The starting design is an 89-residue helical minibinder that lies against its target, a PaREP1 family protein from Thermoprotei, mainly through its first and third helices. All structures and binding effects here are computed rather than measured, and may be mistaken.

Target sequence: MQELPKPWFDIEGYKRTRIKEAEFEANIAEEFVKEGLLRNAAGKAFQAWKALLGAMLVDIRGELLKKYPGKKKLRGRKIVEFADWLIAIIPTSYMEELSLLLGKDVNLVTKLALALHEYQYNGADKDTILSPFRTDDIAKENILILIDEIRSRLKKI

Starting binder sequence: GITLEELIDIVKNYRKGGSMSEEEVLKLIAEFLLEAIDEAEEGEIEVALEYLFETVQKDPEKREYAEELREALFRKDYIKAKELIKRFL

Co-folded model of the target and the binder:
Amino acid sequence: MQELPKPWFDIEGYKRTRIKEAEFEANIAEEFVKEGLLRNAAGKAFQAWKALLGAMLVDIRGELLKKYPGKKKLRGRKIVEFADWLIAIIPTSYMEELSLLLGKDVNLVTKLALALHEYQYNGADKDTILSPFRTDDIAKENILILIDEIRSRLKKI
Amino acid sequence: GITLEELIDIVKNYRKGGSMSEEEVLKLIAEFLLEAIDEAEEGEIEVALEYLFETVQKDPEKREYAEELREALFRKDYIKAKELIKRFL
Repeated sequence: MQELPKPWFDIEGYKRTRIKEAEFEANIAEEFVKEGLLRNAAGKAFQAWKALLGAMLVDIRGELLKKYPGKKKLRGRKIVEFADWLIAIIPTSYMEELSLLLGKDVNLVTKLALALHEYQYNGADKDTILSPFRTDDIAKENILILIDEIRSRLKKI
Repeated sequence: GITLEELIDIVKNYRKGGSMSEEEVLKLIAEFLLEAIDEAEEGEIEVALEYLFETVQKDPEKREYAEELREALFRKDYIKAKELIKRFL
């Protein structure tokens, strides 16, 4: 099996791979919208945004090394910078704080992506407890907003 | 056990038409989750769940099991979580 690029051995390859992944996942998200599979579409749009977030985090690796110092021991004998592991893995629980380092506009889009992640898992909820979307139609509009934002950013790269 | 990074590469290759079956991919995700729970690696659990959902997203019954698993893990009900994970083995 071919090992995909990772920040600790090919960070520029990692960035390029995540950019291609963002475009790929956004296209699948739109296909799911057309099929009416809105929870699936939300999931793919979330993954598309996370991929683009990963690419953007490469650009601030130096700052990440200072704010998230230390090492991560991978299974076997490989030890990597914890910051590089964060760039590669981007745990959902870190997305809010990591996006803040990239600016207000990136943080606001990340909040939308996280909301759609809850919709992926829970669907619409008229009480907006399990997800912030009362109806599937509202969620659909927000999925399309996220897809458009991702595509707009990809054109500027 | 494999690393999360290796699991992610396996799932991505599966999605691109790799040779592994859905059942083989699910077994690897399940085995990873059992180990991650024992090691209390919450961030790795979160990401592995994302790939579980991607793998089962078009199968309503397996998606329902994955939803139950996420709820159990959110409550830190690891006994229930392990029982649910074993259904993918």

The binder's helix 1 runs past the target's N-terminal stretch, while helix 2 offers acidic side chains to target R75. Helix 3 reaches from target W85 past T92 and S93 to Y121, where helix 4 joins it. Each trial modifies the incumbent, the best design so far.

Trial 1: following F53R and Q57F in helix 3, the complex shows impaired predicted binding. Binder R53 still rests on target Y121, but replaces a ring with a flexible, charged chain. Position 57 leaves target F32 for R39, N40, Q120 and Y121, a largely polar patch that may suit phenylalanine poorly. Neither substitution is kept.

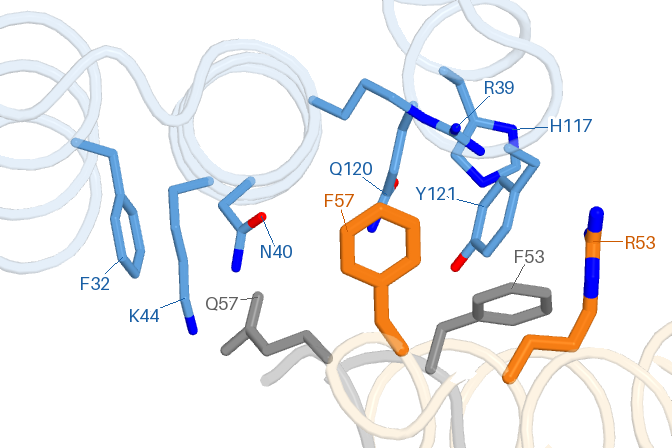
Q57F and F53R near target F32, R39, N40, Q120 and Y121, with old side chains gray, new ones orange and target residues blue. The close-ups each come from a single predicted structure, whose polar contacts are dashed; the discussion ignores those that don't recur across predictions.

For trial 2, consider E46D with V47F, a helix 3 pair that tends to worsen modelled binding. Binder E46 hydrogen-bonds to target S93 and the backbone of T92 and S93; the shorter aspartate bonds only to T92, so reach may matter. Binder F47 leans on target I89 as valine does. The starting design stays.

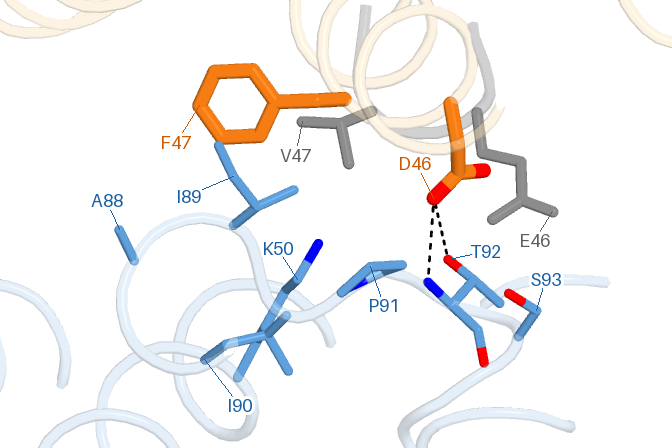
E46D and V47F beside target I89, T92 and S93.

In trial 3, the E35R/E46F variant's predicted grip is far looser than before. The substitutions remove helix 2's salt bridge to target R75 and helix 3's hydrogen bonds at target T92 and S93. The discarded variant cannot be placed reliably, so repulsion between the arginines is only a plausible contributor.

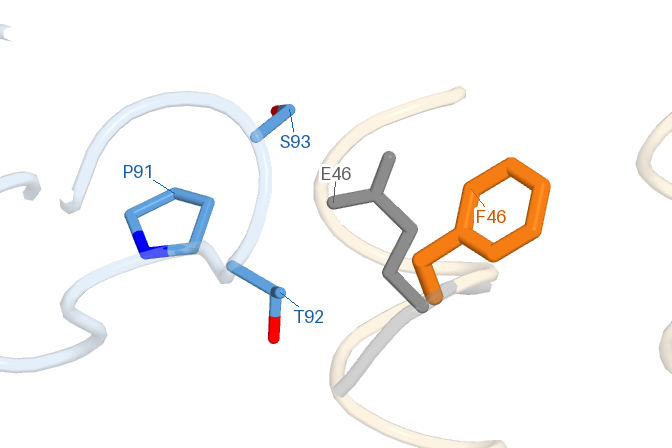
E46F with target P91, T92 and S93.

Trial 4: after R15V in helix 1 and E54K in helix 3, computed binding is severely impaired. In the incumbent, binder R15 pairs with target E25 and binder E54 with target K44, though each also sits near a like charge. Giving up those pairings may be the cost, but no dependable structure emerges to check. The pair is dropped.

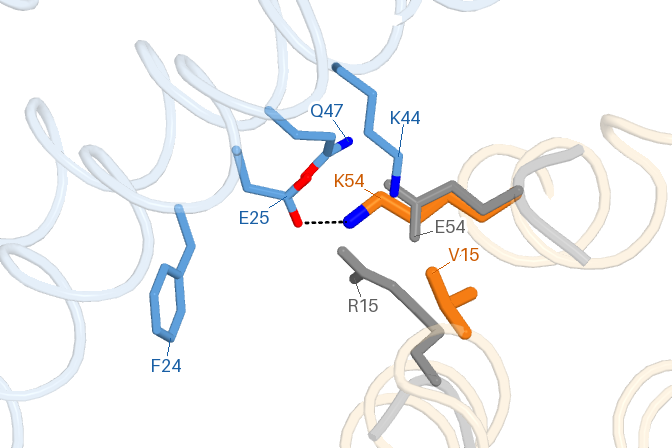
E54K and R15V around target E25 and K44.

Trial 5 brings D9E in helix 1 and R70E in helix 4, which are expected to worsen binding greatly. Binder D9 bridges to target K6, and binder R70 to target E118. Lengthening the first could misalign its pairing, and reversing the second could create repulsion. The variant's placement is uncertain, and the incumbent stands.

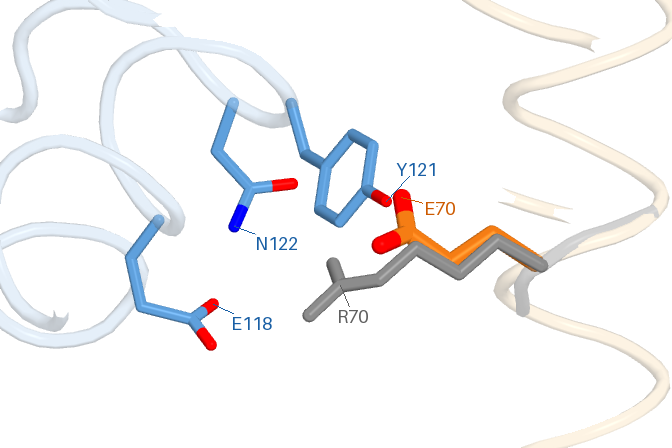
R70E, overlaid on the earlier design's pose, with target E118, Y121 and N122.

In trial 6, the T3S/L49F variant's modelled grip is tighter than before. In the binder's opening loop, serine only grazes target L74 and R75, where threonine packs. On helix 3, F49 settles against target Y121, which leucine hardly reaches, and binder F53 and Q57 gain contact with target Q120. Extra aromatic packing is a likely explanation, although neither substitution is tested alone. This becomes the incumbent.

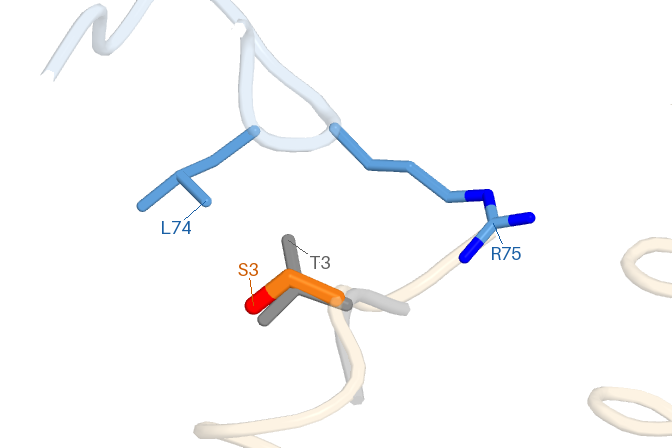
T3S next to target L74 and R75.

Trial 7: following E5F in helix 1 and F53Q in helix 3, predicted binding falls sharply. Binder F5 adds target W85, A88 and I89 to that position's neighbors, but binder Q53 loses the packing on target Q120, and binder E44 loses target K72 and W85. The added hydrophobic contact apparently fails to compensate, and neither change survives.

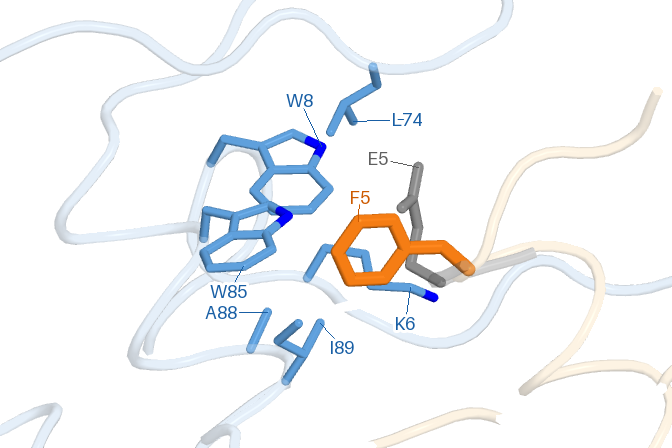
E5F among target K6, W8, L74, W85, A88 and I89.

For trial 8, take L4E and E6Q in helix 1, which tend to worsen computed binding. Binder position 4 exchanges hydrophobic contact with target I89 for contact with L74 and a hydrogen bond to W85. Position 6 loses its faint touch on target M1. Binder E35 also loses its bridge to target R75, which may contribute. The incumbent remains.

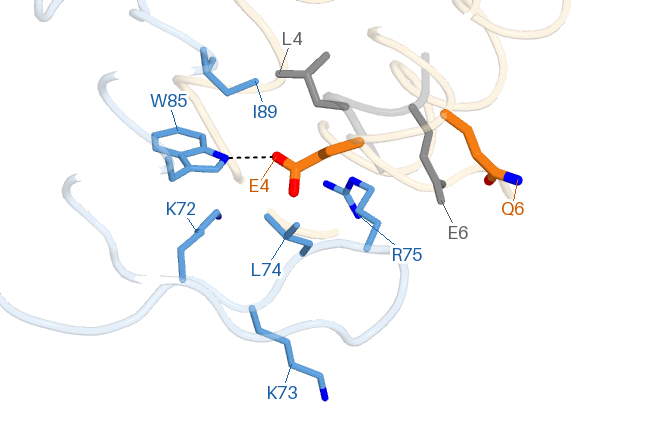
L4E and E6Q near target L74, R75, W85 and I89.

In trial 9, the F53Q/R70V variant is predicted to hold the target far more loosely. Both positions still touch target Y121, but valine on helix 4 cannot bridge to target E118. Binder Q53 now hydrogen-bonds to target Q120, while binder Q57 loses its own bond there. The pair is set aside. Every replacement of F53 has accompanied a setback, suggesting that the ring matters, though each comes with another substitution.

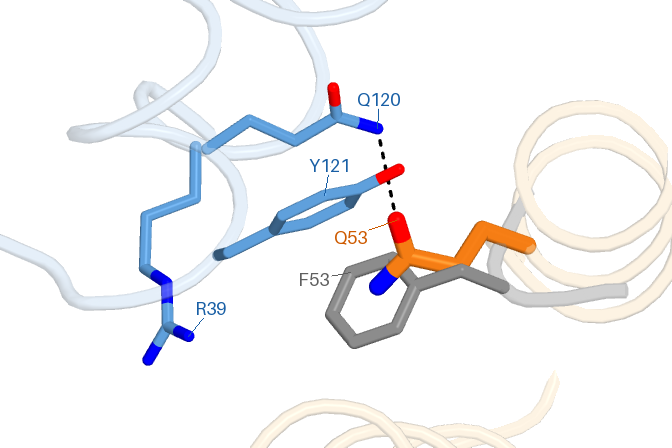
F53Q with target R39, Q120 and Y121.

Trial 10: following E50N in helix 3 and R70Y in helix 4, the complex shows improved predicted binding. Binder N50 gives up glutamate's links to target K50 and T92, keeps Q47 and H117, and gains hydrogen bonds to Q120 and Y121. Binder Y70 forfeits the bridge to target E118 but sets a ring against Y121. Neutral polar and aromatic groups seem to suit this patch, and both substitutions enter the incumbent.

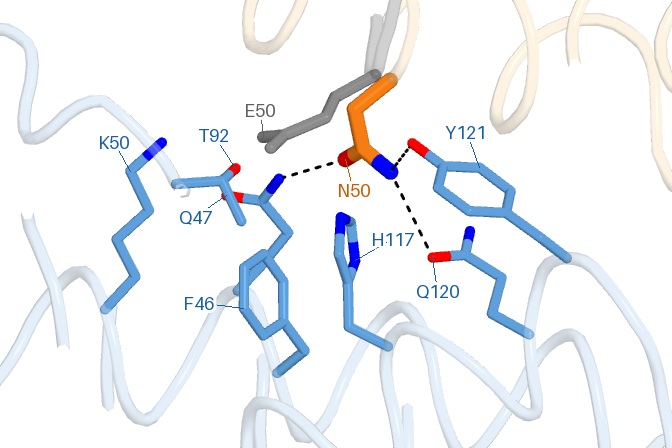
E50N among target Q47, K50, T92, H117, Q120 and Y121.

For trial 11, consider N50E with K58M, which together leave modelled binding about the same. Restored binder E50 regains target K50 and T92 at the expense of Q120 and Y121. In the loop after helix 3, position 58 shifts from target F32 to L37. This hints that Y70 matters more than N50 in the previous gain, although methionine could be masking a loss. The incumbent keeps N50 and K58.

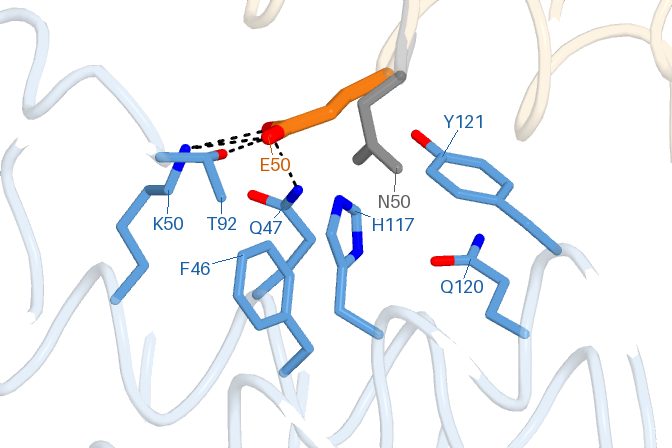
N50E with target Q47, K50, T92, H117, Q120 and Y121.

In trial 12, the R63K/E71K variant's computed grip is about as tight as before. On helix 4, lysine at 63 preserves a positive charge near target R39, and position 71 makes no lasting contact either way. The interface chemistry hardly changes, and neither substitution is adopted.

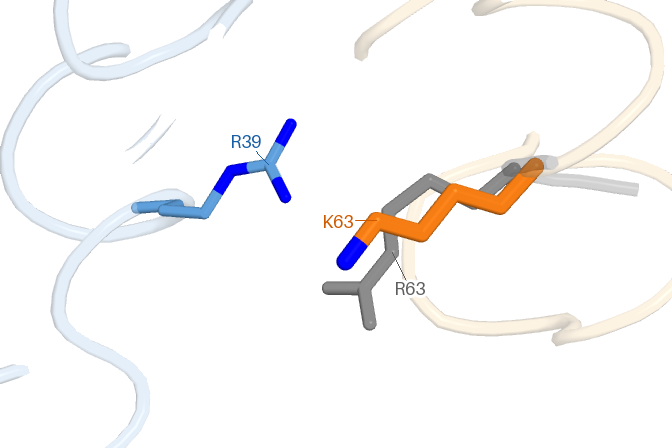
R63K beside target R39.

Trial 13: with E5K and R15P in helix 1, predicted binding is heavily impaired. Binder E5 lies against target K6, W8 and L74, so lysine could introduce repulsion. Proline removes a positive charge near target K44 but may distort the helix. With no trustworthy placement for the variant, both ideas remain conjecture, and the incumbent holds.

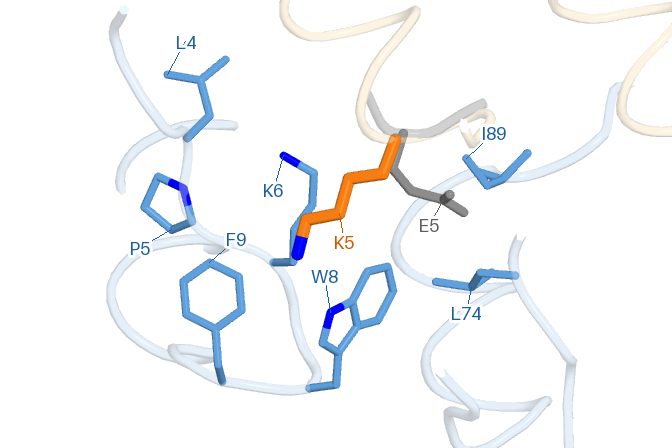
E5K, overlaid on the earlier design's pose, with target K6, W8 and L74.

Trial 14 tries E35D in helix 2 and Q57V in helix 3, which tend to worsen modelled binding. The shorter binder D35 only brushes target R75, losing the salt bridge. Binder V57 still touches target N40, but its side chain cannot hydrogen-bond to N40 or Q120. Either loss could explain the result, and neither change is kept.

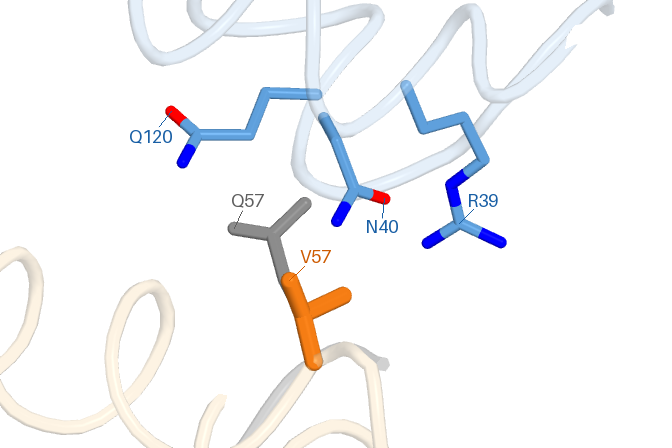
Q57V near target R39, N40 and Q120.

In trial 15, the D9L/F49V variant's expected grip is far looser than before. Leucine on helix 1 cannot pair with target K6, and valine on helix 3 is probably too short to reach target Y121. These are inferences from the incumbent, since the variant has no reliable bound arrangement. It is discarded.

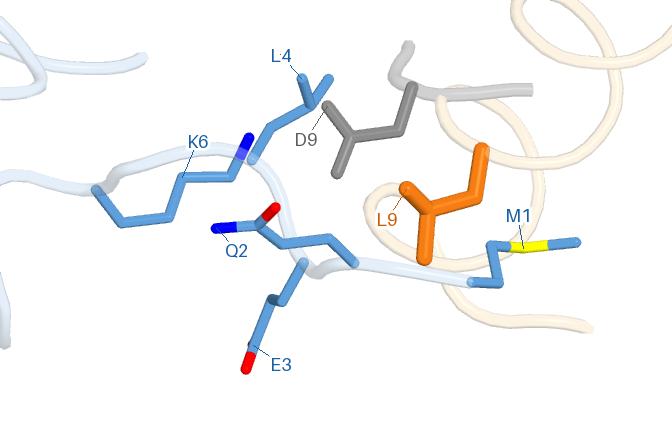
D9L with target M1, L4 and K6.

The best design overall comes from trial 10 and carries T3S, L49F, E50N and R70Y. It is predicted to bind far better than the start, with a confidently modelled interface.

Final binder sequence: GISLEELIDIVKNYRKGGSMSEEEVLKLIAEFLLEAIDEAEEGEIEVAFNYLFETVQKDPEKREYAEELYEALFRKDYIKAKELIKRFL

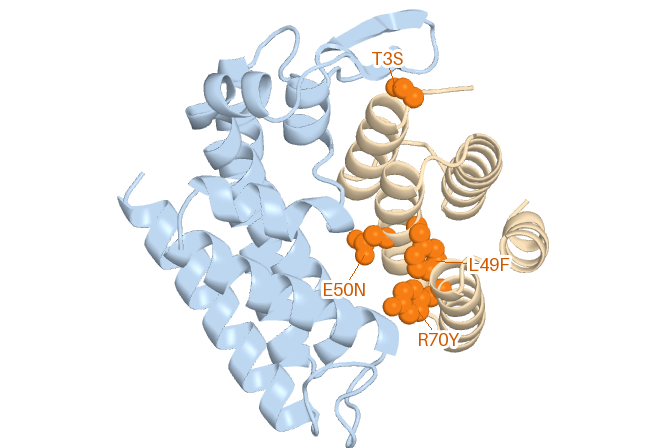
The whole final complex, with the target pale blue, the binder pale orange and side chains that differ from the start as orange spheres.

The predictions favor a binder that surrounds target Y121 with aromatic side chains at positions 49, 53 and 70. Nearby, they favor polar groups with enough reach: glutamate at 46 for target T92 and S93, and glutamine at 57 for target N40 and Q120. Position 50 appears to accept asparagine or glutamate, while hydrophobic binder L4 suits target I89.

They also favor acids facing the target's basic residues: binder D9 for K6, E35 for R75 and E54 for K44, with E5 kept beside K6. Since substitutions come in pairs, each preference is an inference. The changes to avoid, on this evidence, are reversing those charges, shortening side chains that make polar contacts, putting proline in helix 1, and removing rings from around target Y121.